Side-chain swaps in a minibinder against a VRR-NUC domain protein

The target is a VRR-NUC domain-containing protein from Actinomycetes.

Target sequence: MLEKHLETTLKKAVENAGGWCIKLVSPGLAGMPDRLCLMNGRAVFVEVKQPGKHPRPLQLHRMNQLRRHGFTTLVVDEPVKIKEVLDALQTP

Starting binder sequence: GLKELEEALIEALEKLLERYRGKKSPKDLESLIKDMMKILGFHKAKFMKEELAKGGVEEKELDNQEDSIIMRVFFLFIPKIMKQMTEPDNQ

Structure prediction before any mutation:
Amino acid sequence: MLEKHLETTLKKAVENAGGWCIKLVSPGLAGMPDRLCLMNGRAVFVEVKQPGKHPRPLQLHRMNQLRRHGFTTLVVDEPVKIKEVLDALQTP
Amino acid sequence: GLKELEEALIEALEKLLERYRGKKSPKDLESLIKDMMKILGFHKAKFMKEELAKGGVEEKELDNQEDSIIMRVFFLFIPKIMKQMTEPDNQ
Repeated sequence: MLEKHLETTLKKAVENAGGWCIKLVSPGLAGMPDRLCLMNGRAVFVEVKQPGKHPRPLQLHRMNQLRRHGFTTLVVDEPVKIKEVLDALQTP
Repeated sequence: GLKELEEALIEALEKLLERYRGKKSPKDLESLIKDMMKILGFHKAKFMKEELAKGGVEEKELDNQEDSIIMRVFFLFIPKIMKQMTEPDNQ
């Protein structure tokens, strides 16, 4: 499964649930997650990977920084993980 | 110093948010976020260049302190952006 197809599936799922799934382009902040998902006053940063691939060390560093500041970060490496993103955006 | 970085970021992002007042399409939100990321990156690069030129501070330690400020500004502005995008146009 191509990473781009998984990212597009994530985007559509978030949009269909009434949220936004914004591509992050951050030339000065290397390693930021691929997507910022917003819904219900919540924000989830998502790193999208092909199955069997893992976030690079700099990406892990950024995810840990975001988590220390109270943001939820998730890795989506298969379609079933998209449910975790939706759950995080919809949980009170 | 780091206080001046934070103040500069907040000022720049407040101006950015004002520029997007009343612009609530999905495309507007994408542009707003893209512009915010550019502002954060620009000020980080400028600050790092200036502070490393002064010397006396290790790059790793300075990078960690700066990133904490950037994440705090993220934390401050994500709710502001979401509030502006969902409020009626009487603001």

Nothing here rests on a binding measurement: every structure and every outcome is a computed prediction.

1. What happens to predicted affinity when the binder gets leucine in place of Phe75 and threonine in place of Ile78? Both original residues sit in the binder's third helix and rest against the target's Phe71. Predicted affinity falls, and the starting design remains the baseline. The mutant cannot be placed reliably on the target, so there are no new contacts to read. Smaller side chains, one of them polar, probably cover Phe71 less well, though this pair alone cannot tell us which swap is responsible.

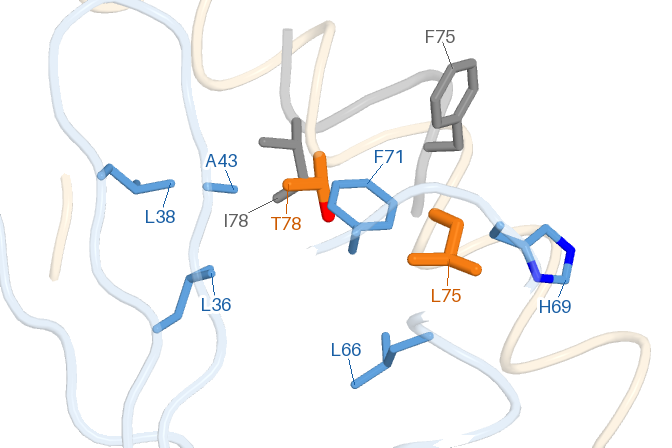
Leucine in place of Phe75 and threonine in place of Ile78, with old side chains in gray, new ones in orange and target residues, including Leu38, His69 and Phe71, in blue. Here and below, any dashes link polar atoms that lie close in one sampled model; a bond that most other predictions lack is treated as absent in the text.

2. Would arginine in place of Leu76, a third-helix residue with no lasting contact with the target, be a gain or a loss for binding? Neither one, by the prediction, and the baseline stays. The arginine also finds no regular partner, which may be why trading a hydrophobic side chain for a charged one matters so little here.

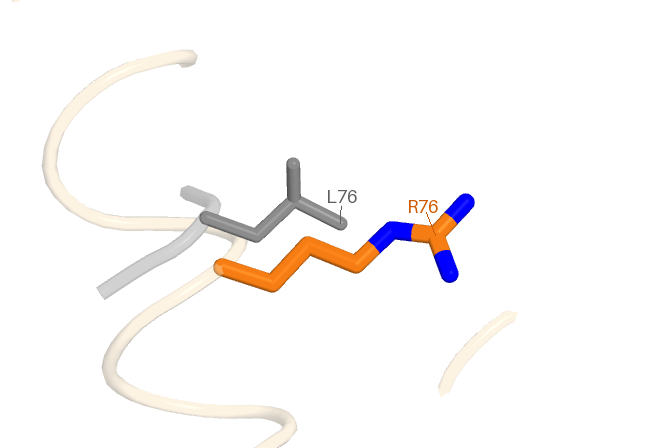
Arginine in place of the binder's Leu76, with no target residue near enough to draw.

3. Do threonine in place of Lys44 and serine in place of Thr86 make this a weaker binder? Lys44, in the second helix, holds its positive charge near the target's similarly charged Arg62, while Thr86, in the third, has no consistent partner. No, predicted binding is about the same, and neither swap is kept. Thr44 only grazes the target's Leu29, and Ser86 stays unengaged. Removing a charge repulsion might be expected to help, so perhaps this one is mild.

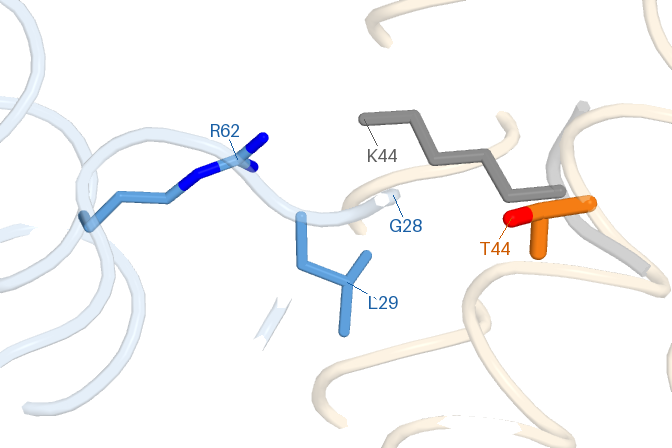
Threonine in place of the binder's Lys44, beside the target's Gly28, Leu29 and Arg62.

4. Is binding enhanced by methionine in place of Phe74, which leans from the third helix onto the target's Met32? Yes, predicted binding is greatly enhanced, and this mutant becomes the baseline. Met74 keeps the Met32 contact and also reaches the target's Phe71. Elsewhere, the binder's Ile33, Phe75 and Ile78 pick up the target's Leu36, Gly70 and Phe45, respectively. A flexible chain probably fits this hydrophobic patch better than a rigid ring, letting both helices settle against the target.

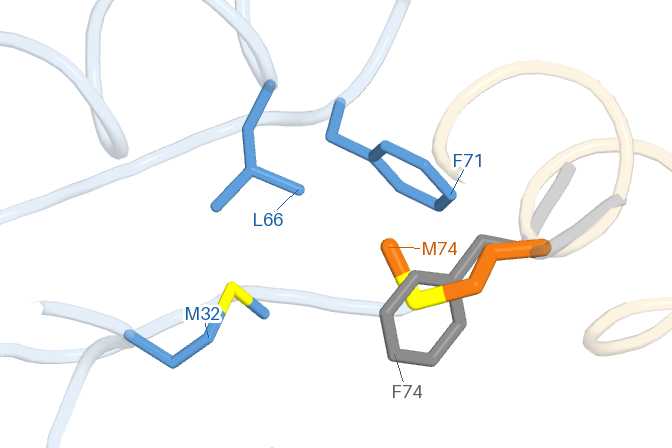
Methionine in place of the binder's Phe74, with the target's Met32, Leu66 and Phe71.

5. Ile70, in the binder's third helix, lies against Leu29 in a target loop. With glutamate in place of Ile70, is the binder better, worse or equivalent? Worse, in the prediction, so the swap is dropped. Glu70 still touches that leucine, but the binder's Leu40 loses it and Met74 loses the target's Met32. The salt bridge to the target's Arg62 also passes from the binder's Asp67 to Asp63. The likely trouble is a charge pressed against a greasy surface, unsettling the packing around it.

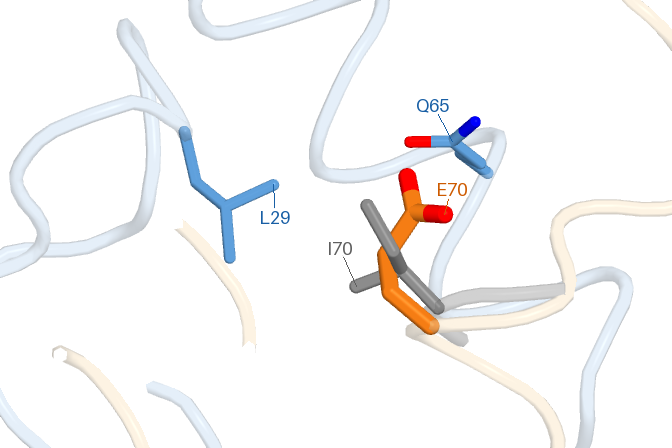
Glutamate in place of the binder's Ile70, near the target's Leu29 and Gln65.

6. How does asparagine in place of Lys44, the binder's positive charge near the target's Arg62, affect the bound state? The modelled bound state is destabilised, and the baseline keeps its lysine. Asn44 hydrogen bonds to the backbone of the target's Gly28 and touches the neighbouring Leu29. Along the second helix, however, the binder's Leu29, Met37 and Leu40 let go of the target's Ile22, Ser26 and Leu29, respectively, while its Ile33 and Lys34 gain contacts. The short side chain may make its hydrogen bond at the price of a less favourable seat for the helix.

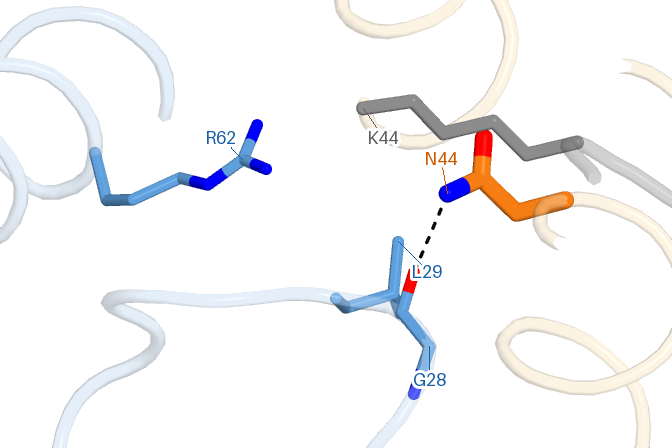
Asparagine in place of the binder's Lys44, with the target's Gly28, Leu29 and Arg62.

7. The binder's Asp67, in the third helix, forms a salt bridge with the target's Arg62. What happens to affinity with glutamate in place of Asp67? Computed affinity falls, and the baseline is unchanged. Glu67 preserves the salt bridge and adds a hydrogen bond to the target's Gln65. The binder's Ser68 gains a hydrogen bond to the target's His69, and its Lys44 no longer sits close to Arg62. All of that looks favourable, so the contacts do not explain the loss.

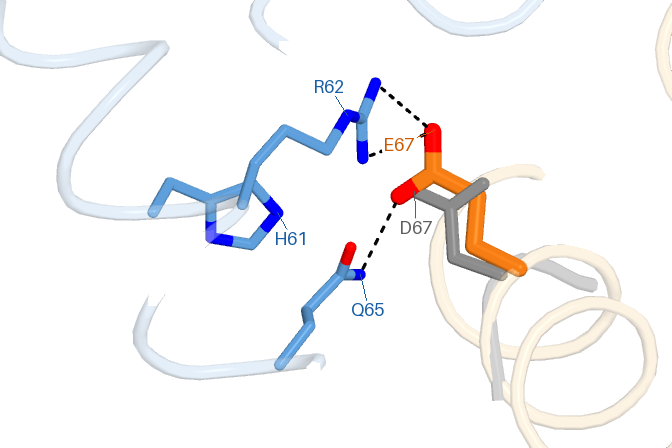
Glutamate in place of the binder's Asp67, facing the target's His61, Arg62 and Gln65.

8. Would tryptophan in place of Ile33 be a gain or a loss for binding? This second-helix isoleucine rests on Ile22 and Leu36 in the target's strands. A predicted loss, so Ile33 stays. The tryptophan meets different target residues, touching Leu24, Met32 and Phe45 and hydrogen bonding to Ser26. Meanwhile the binder's Met37 loses the target's Leu24, and its Leu40 loses the target's Leu29. The large ring seems to win its contacts by displacing its neighbours.

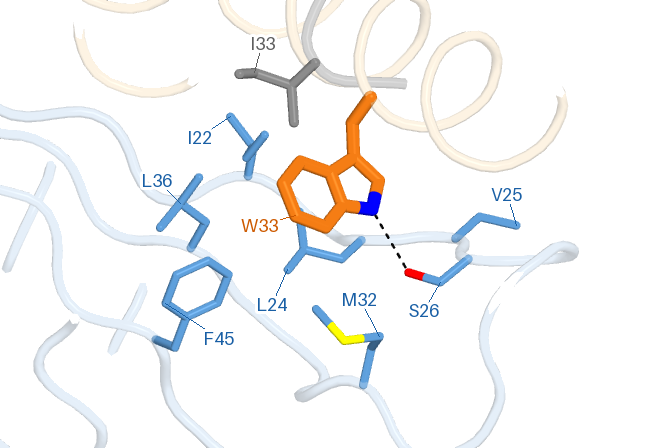
Tryptophan in place of the binder's Ile33, among target residues including Ile22, Leu24, Ser26, Met32, Leu36 and Phe45.

9. Met71, in the binder's third helix, nestles against Gln65, Leu66 and His69 on a target helix. Does glutamate in place of Met71 weaken the binder? Yes, it is predicted to be far weaker, and the swap is discarded. No trustworthy bound arrangement emerges for this mutant. A plausible reason is that glutamate would have to shed its water to lie beside Leu66, a heavy cost that methionine does not pay.

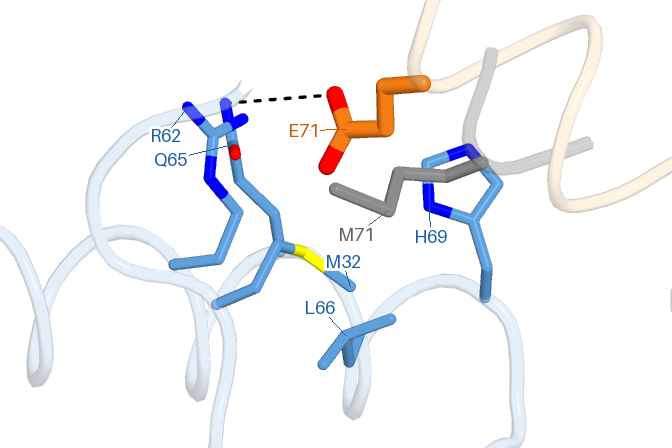
Glutamate in place of the binder's Met71, with the target's Met32, Arg62, Gln65, Leu66 and His69.

10. Is binding enhanced by methionine in place of Asp67 together with glutamine in place of Met82? Asp67 makes the salt bridge to the target's Arg62, and Met82, further along the third helix, touches the target's Leu38, Gly41 and Arg42. Yes, predicted binding is enhanced, and both swaps join Met74 in the baseline. Met67 lies against the target's Leu29, Met32 and Arg62. Gln82 stays on Leu38 and Gly41 and hydrogen bonds to the backbone of Gly41 and Arg42. Either the added hydrophobic contact or the hydrogen bonds could be responsible, and this mutant cannot separate them.

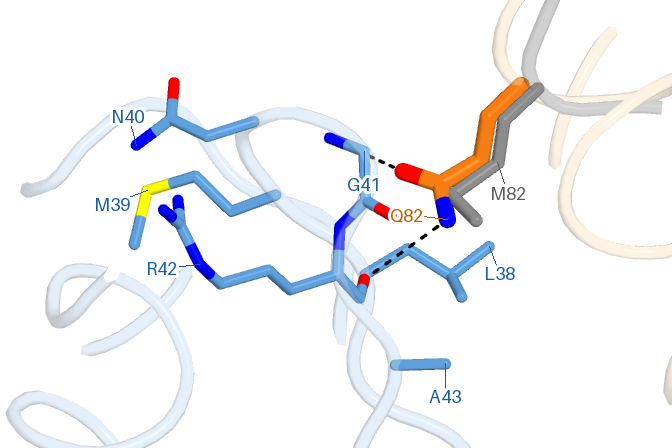
Glutamine in place of the binder's Met82, beside the target's stretch from Leu38 to Ala43.

11. Is the binder better, worse or equivalent with aspartate in place of Ser68, a third-helix residue that hydrogen bonds to the target's His69? Equivalent, as modelled, and the baseline keeps its serine. Asp68 hydrogen bonds to the target's Gln65 as well as His69, and the binder's Asn64 also engages Gln65. These bonds may simply replace ones the same groups would make with water.

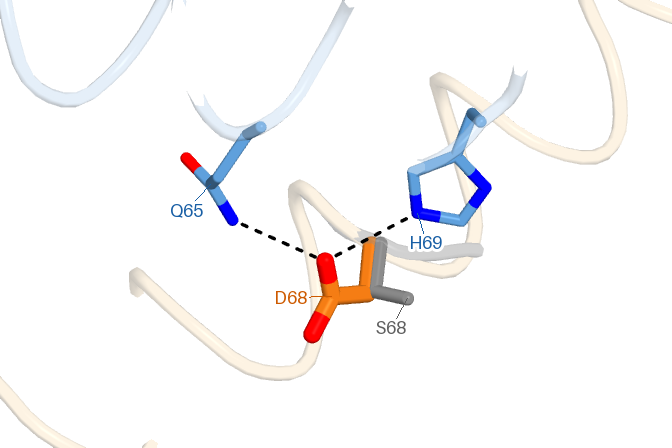
Aspartate in place of the binder's Ser68, with the target's Gln65 and His69.

12. What is the impact on the bound state of putting methionine back in place of Gln82? The glutamine touches the target's Leu38 and Gly41 and hydrogen bonds to the backbone of Gly41 and Arg42. The predicted bound state is about as stable as before, so Gln82 stays. Met82 gives up the hydrogen bonds and rests on the target's Leu38, Met39 and Gly41. Since undoing this swap makes little difference, Met67 probably supplied the gain in mutant 10.

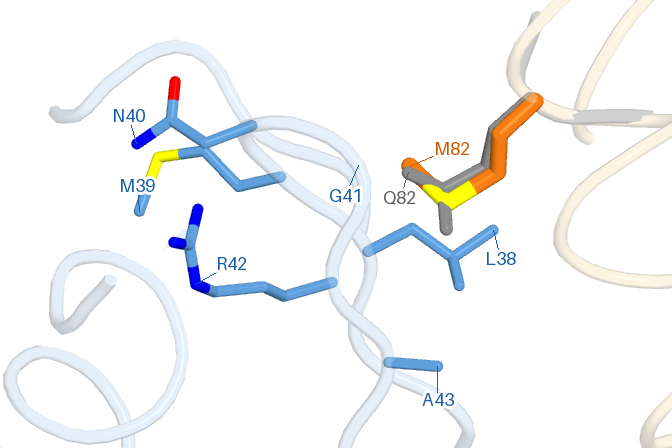
Methionine in place of the binder's Gln82, near target residues including Leu38, Met39, Gly41 and Arg42.

13. What happens to affinity with tyrosine in place of Pro26, whose backbone, early in the binder's second helix, hydrogen bonds to the target's Trp20? Predicted affinity holds steady, and the swap is not carried forward. Tyr26 spreads over the target's Glu15, Trp20 and Ile22, with hydrogen bonds to Glu15 and the backbone of Cys21. Some other contacts form too, but the binder's Glu30 loses the target's Ile22, and its Ile33 loses the target's Leu36 and Leu38. Gains and losses appear to cancel.

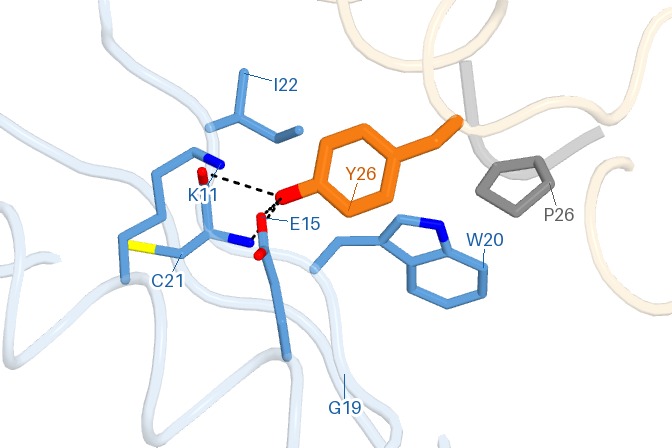
Tyrosine in place of the binder's Pro26, with target residues including Glu15, Trp20, Cys21 and Ile22.

14. Would alanine in place of Lys44, together with glutamate in place of Met67, be a gain or a loss? In the baseline both residues touch the target's Leu29, and Met67 also meets its Met32 and Arg62. A loss in predicted binding, so neither swap is kept. Ala44 makes no lasting contact, while Glu67 trades the hydrophobic packing for a salt bridge to Arg62 and a hydrogen bond to the target's Gln65. Uncovering Leu29 and Met32 is a likely cost, consistent with glutamate's poor showing in mutant 7, though the alanine may share the blame.

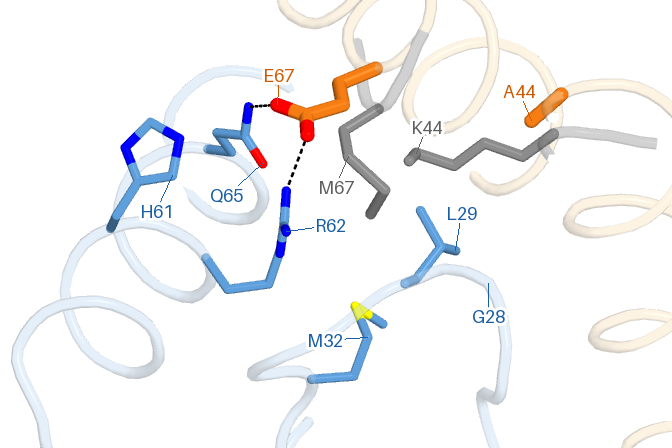
Glutamate in place of the binder's Met67 and alanine in place of its Lys44, near target residues including Leu29, Met32, Arg62 and Gln65.

15. Does lysine in place of Phe75, whose ring lies on the target's His69, Gly70 and Phe71, weaken the binder? No, computed binding is essentially unchanged, and Phe75 stays in the baseline. Lys75 still touches Gly70 and Phe71 and adds a hydrogen bond to the Gly70 backbone, so its long carbon chain probably stands in for the ring. That tolerance casts suspicion on the threonine at position 78 in mutant 1, although neither of those swaps is tested alone.

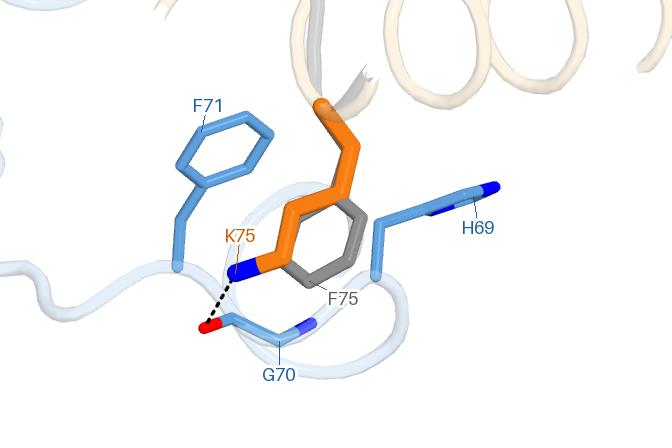
Lysine in place of the binder's Phe75, with the target's His69, Gly70 and Phe71.

16. Is binding enhanced by threonine in place of Asn64, a third-helix residue that hydrogen bonds to the target's His61? No, predicted binding is essentially unaltered, and the baseline stands. Thr64 keeps the bond to His61 and adds one from its backbone to the target's Gln65, while the binder's Lys44 again sits near the target's Arg62. One small polar residue seems to serve about as well as the other.

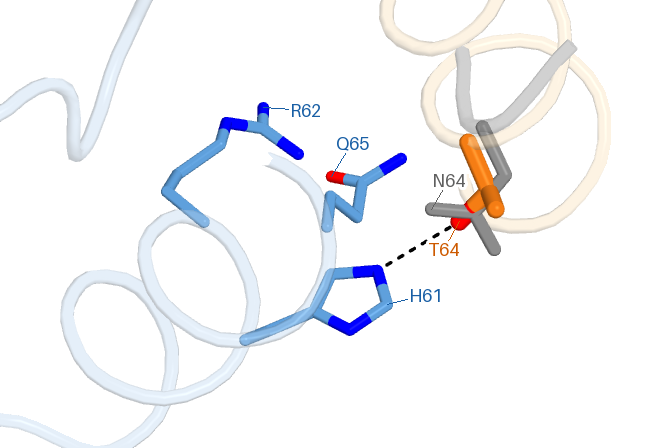
Threonine in place of the binder's Asn64, with the target's His61, Arg62 and Gln65.

The best design overall is mutant 10, which carries methionine in place of Asp67, methionine in place of Phe74 and glutamine in place of Met82. It is predicted to bind far better than the start, and its interface is modelled with confidence.

Final binder sequence: GLKELEEALIEALEKLLERYRGKKSPKDLESLIKDMMKILGFHKAKFMKEELAKGGVEEKELDNQEMSIIMRVMFLFIPKIQKQMTEPDNQ

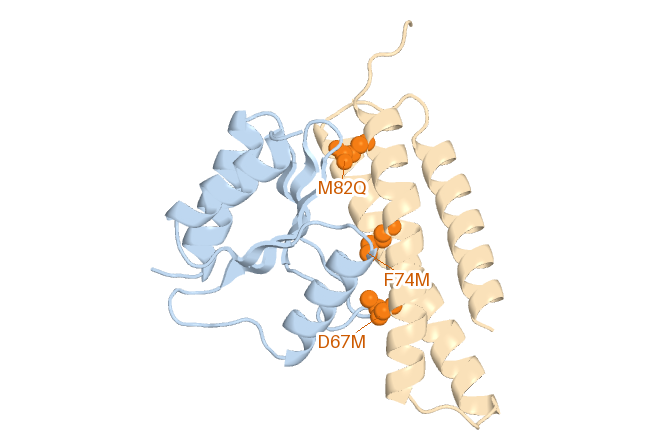
The whole final complex, with the target in pale blue, the binder in pale orange and the side chains that differ from the start as orange spheres.

So what does this target want from a binder? The predictions favor a run of hydrophobic side chains along the binder's third helix, with flexible methionines at its heart. Met67 covers the target's Leu29 and Met32, Met71 lies against its Gln65, Leu66 and His69, and Met74 reaches its Met32, Phe45 and Phe71. Isoleucine is worth keeping at binder position 70, and probably at 78. On the second helix, the predictions favor the modestly sized Ile33 against the target's strands.

Other binder positions allow more freedom. Predicted binding is similar with phenylalanine or lysine at 75 and with glutamine or methionine at 82, and extra hydrogen bonding at 26, 64 or 68 brings no clear benefit.

The things to avoid in the binder are glutamate at 67, 70 and especially 71, a bulky ring at 33 or 74, and asparagine at 44. Across these mutants, the predictions favor well-fitted hydrophobic contact over added polar bonds, even where the target's Arg62 offers a salt bridge.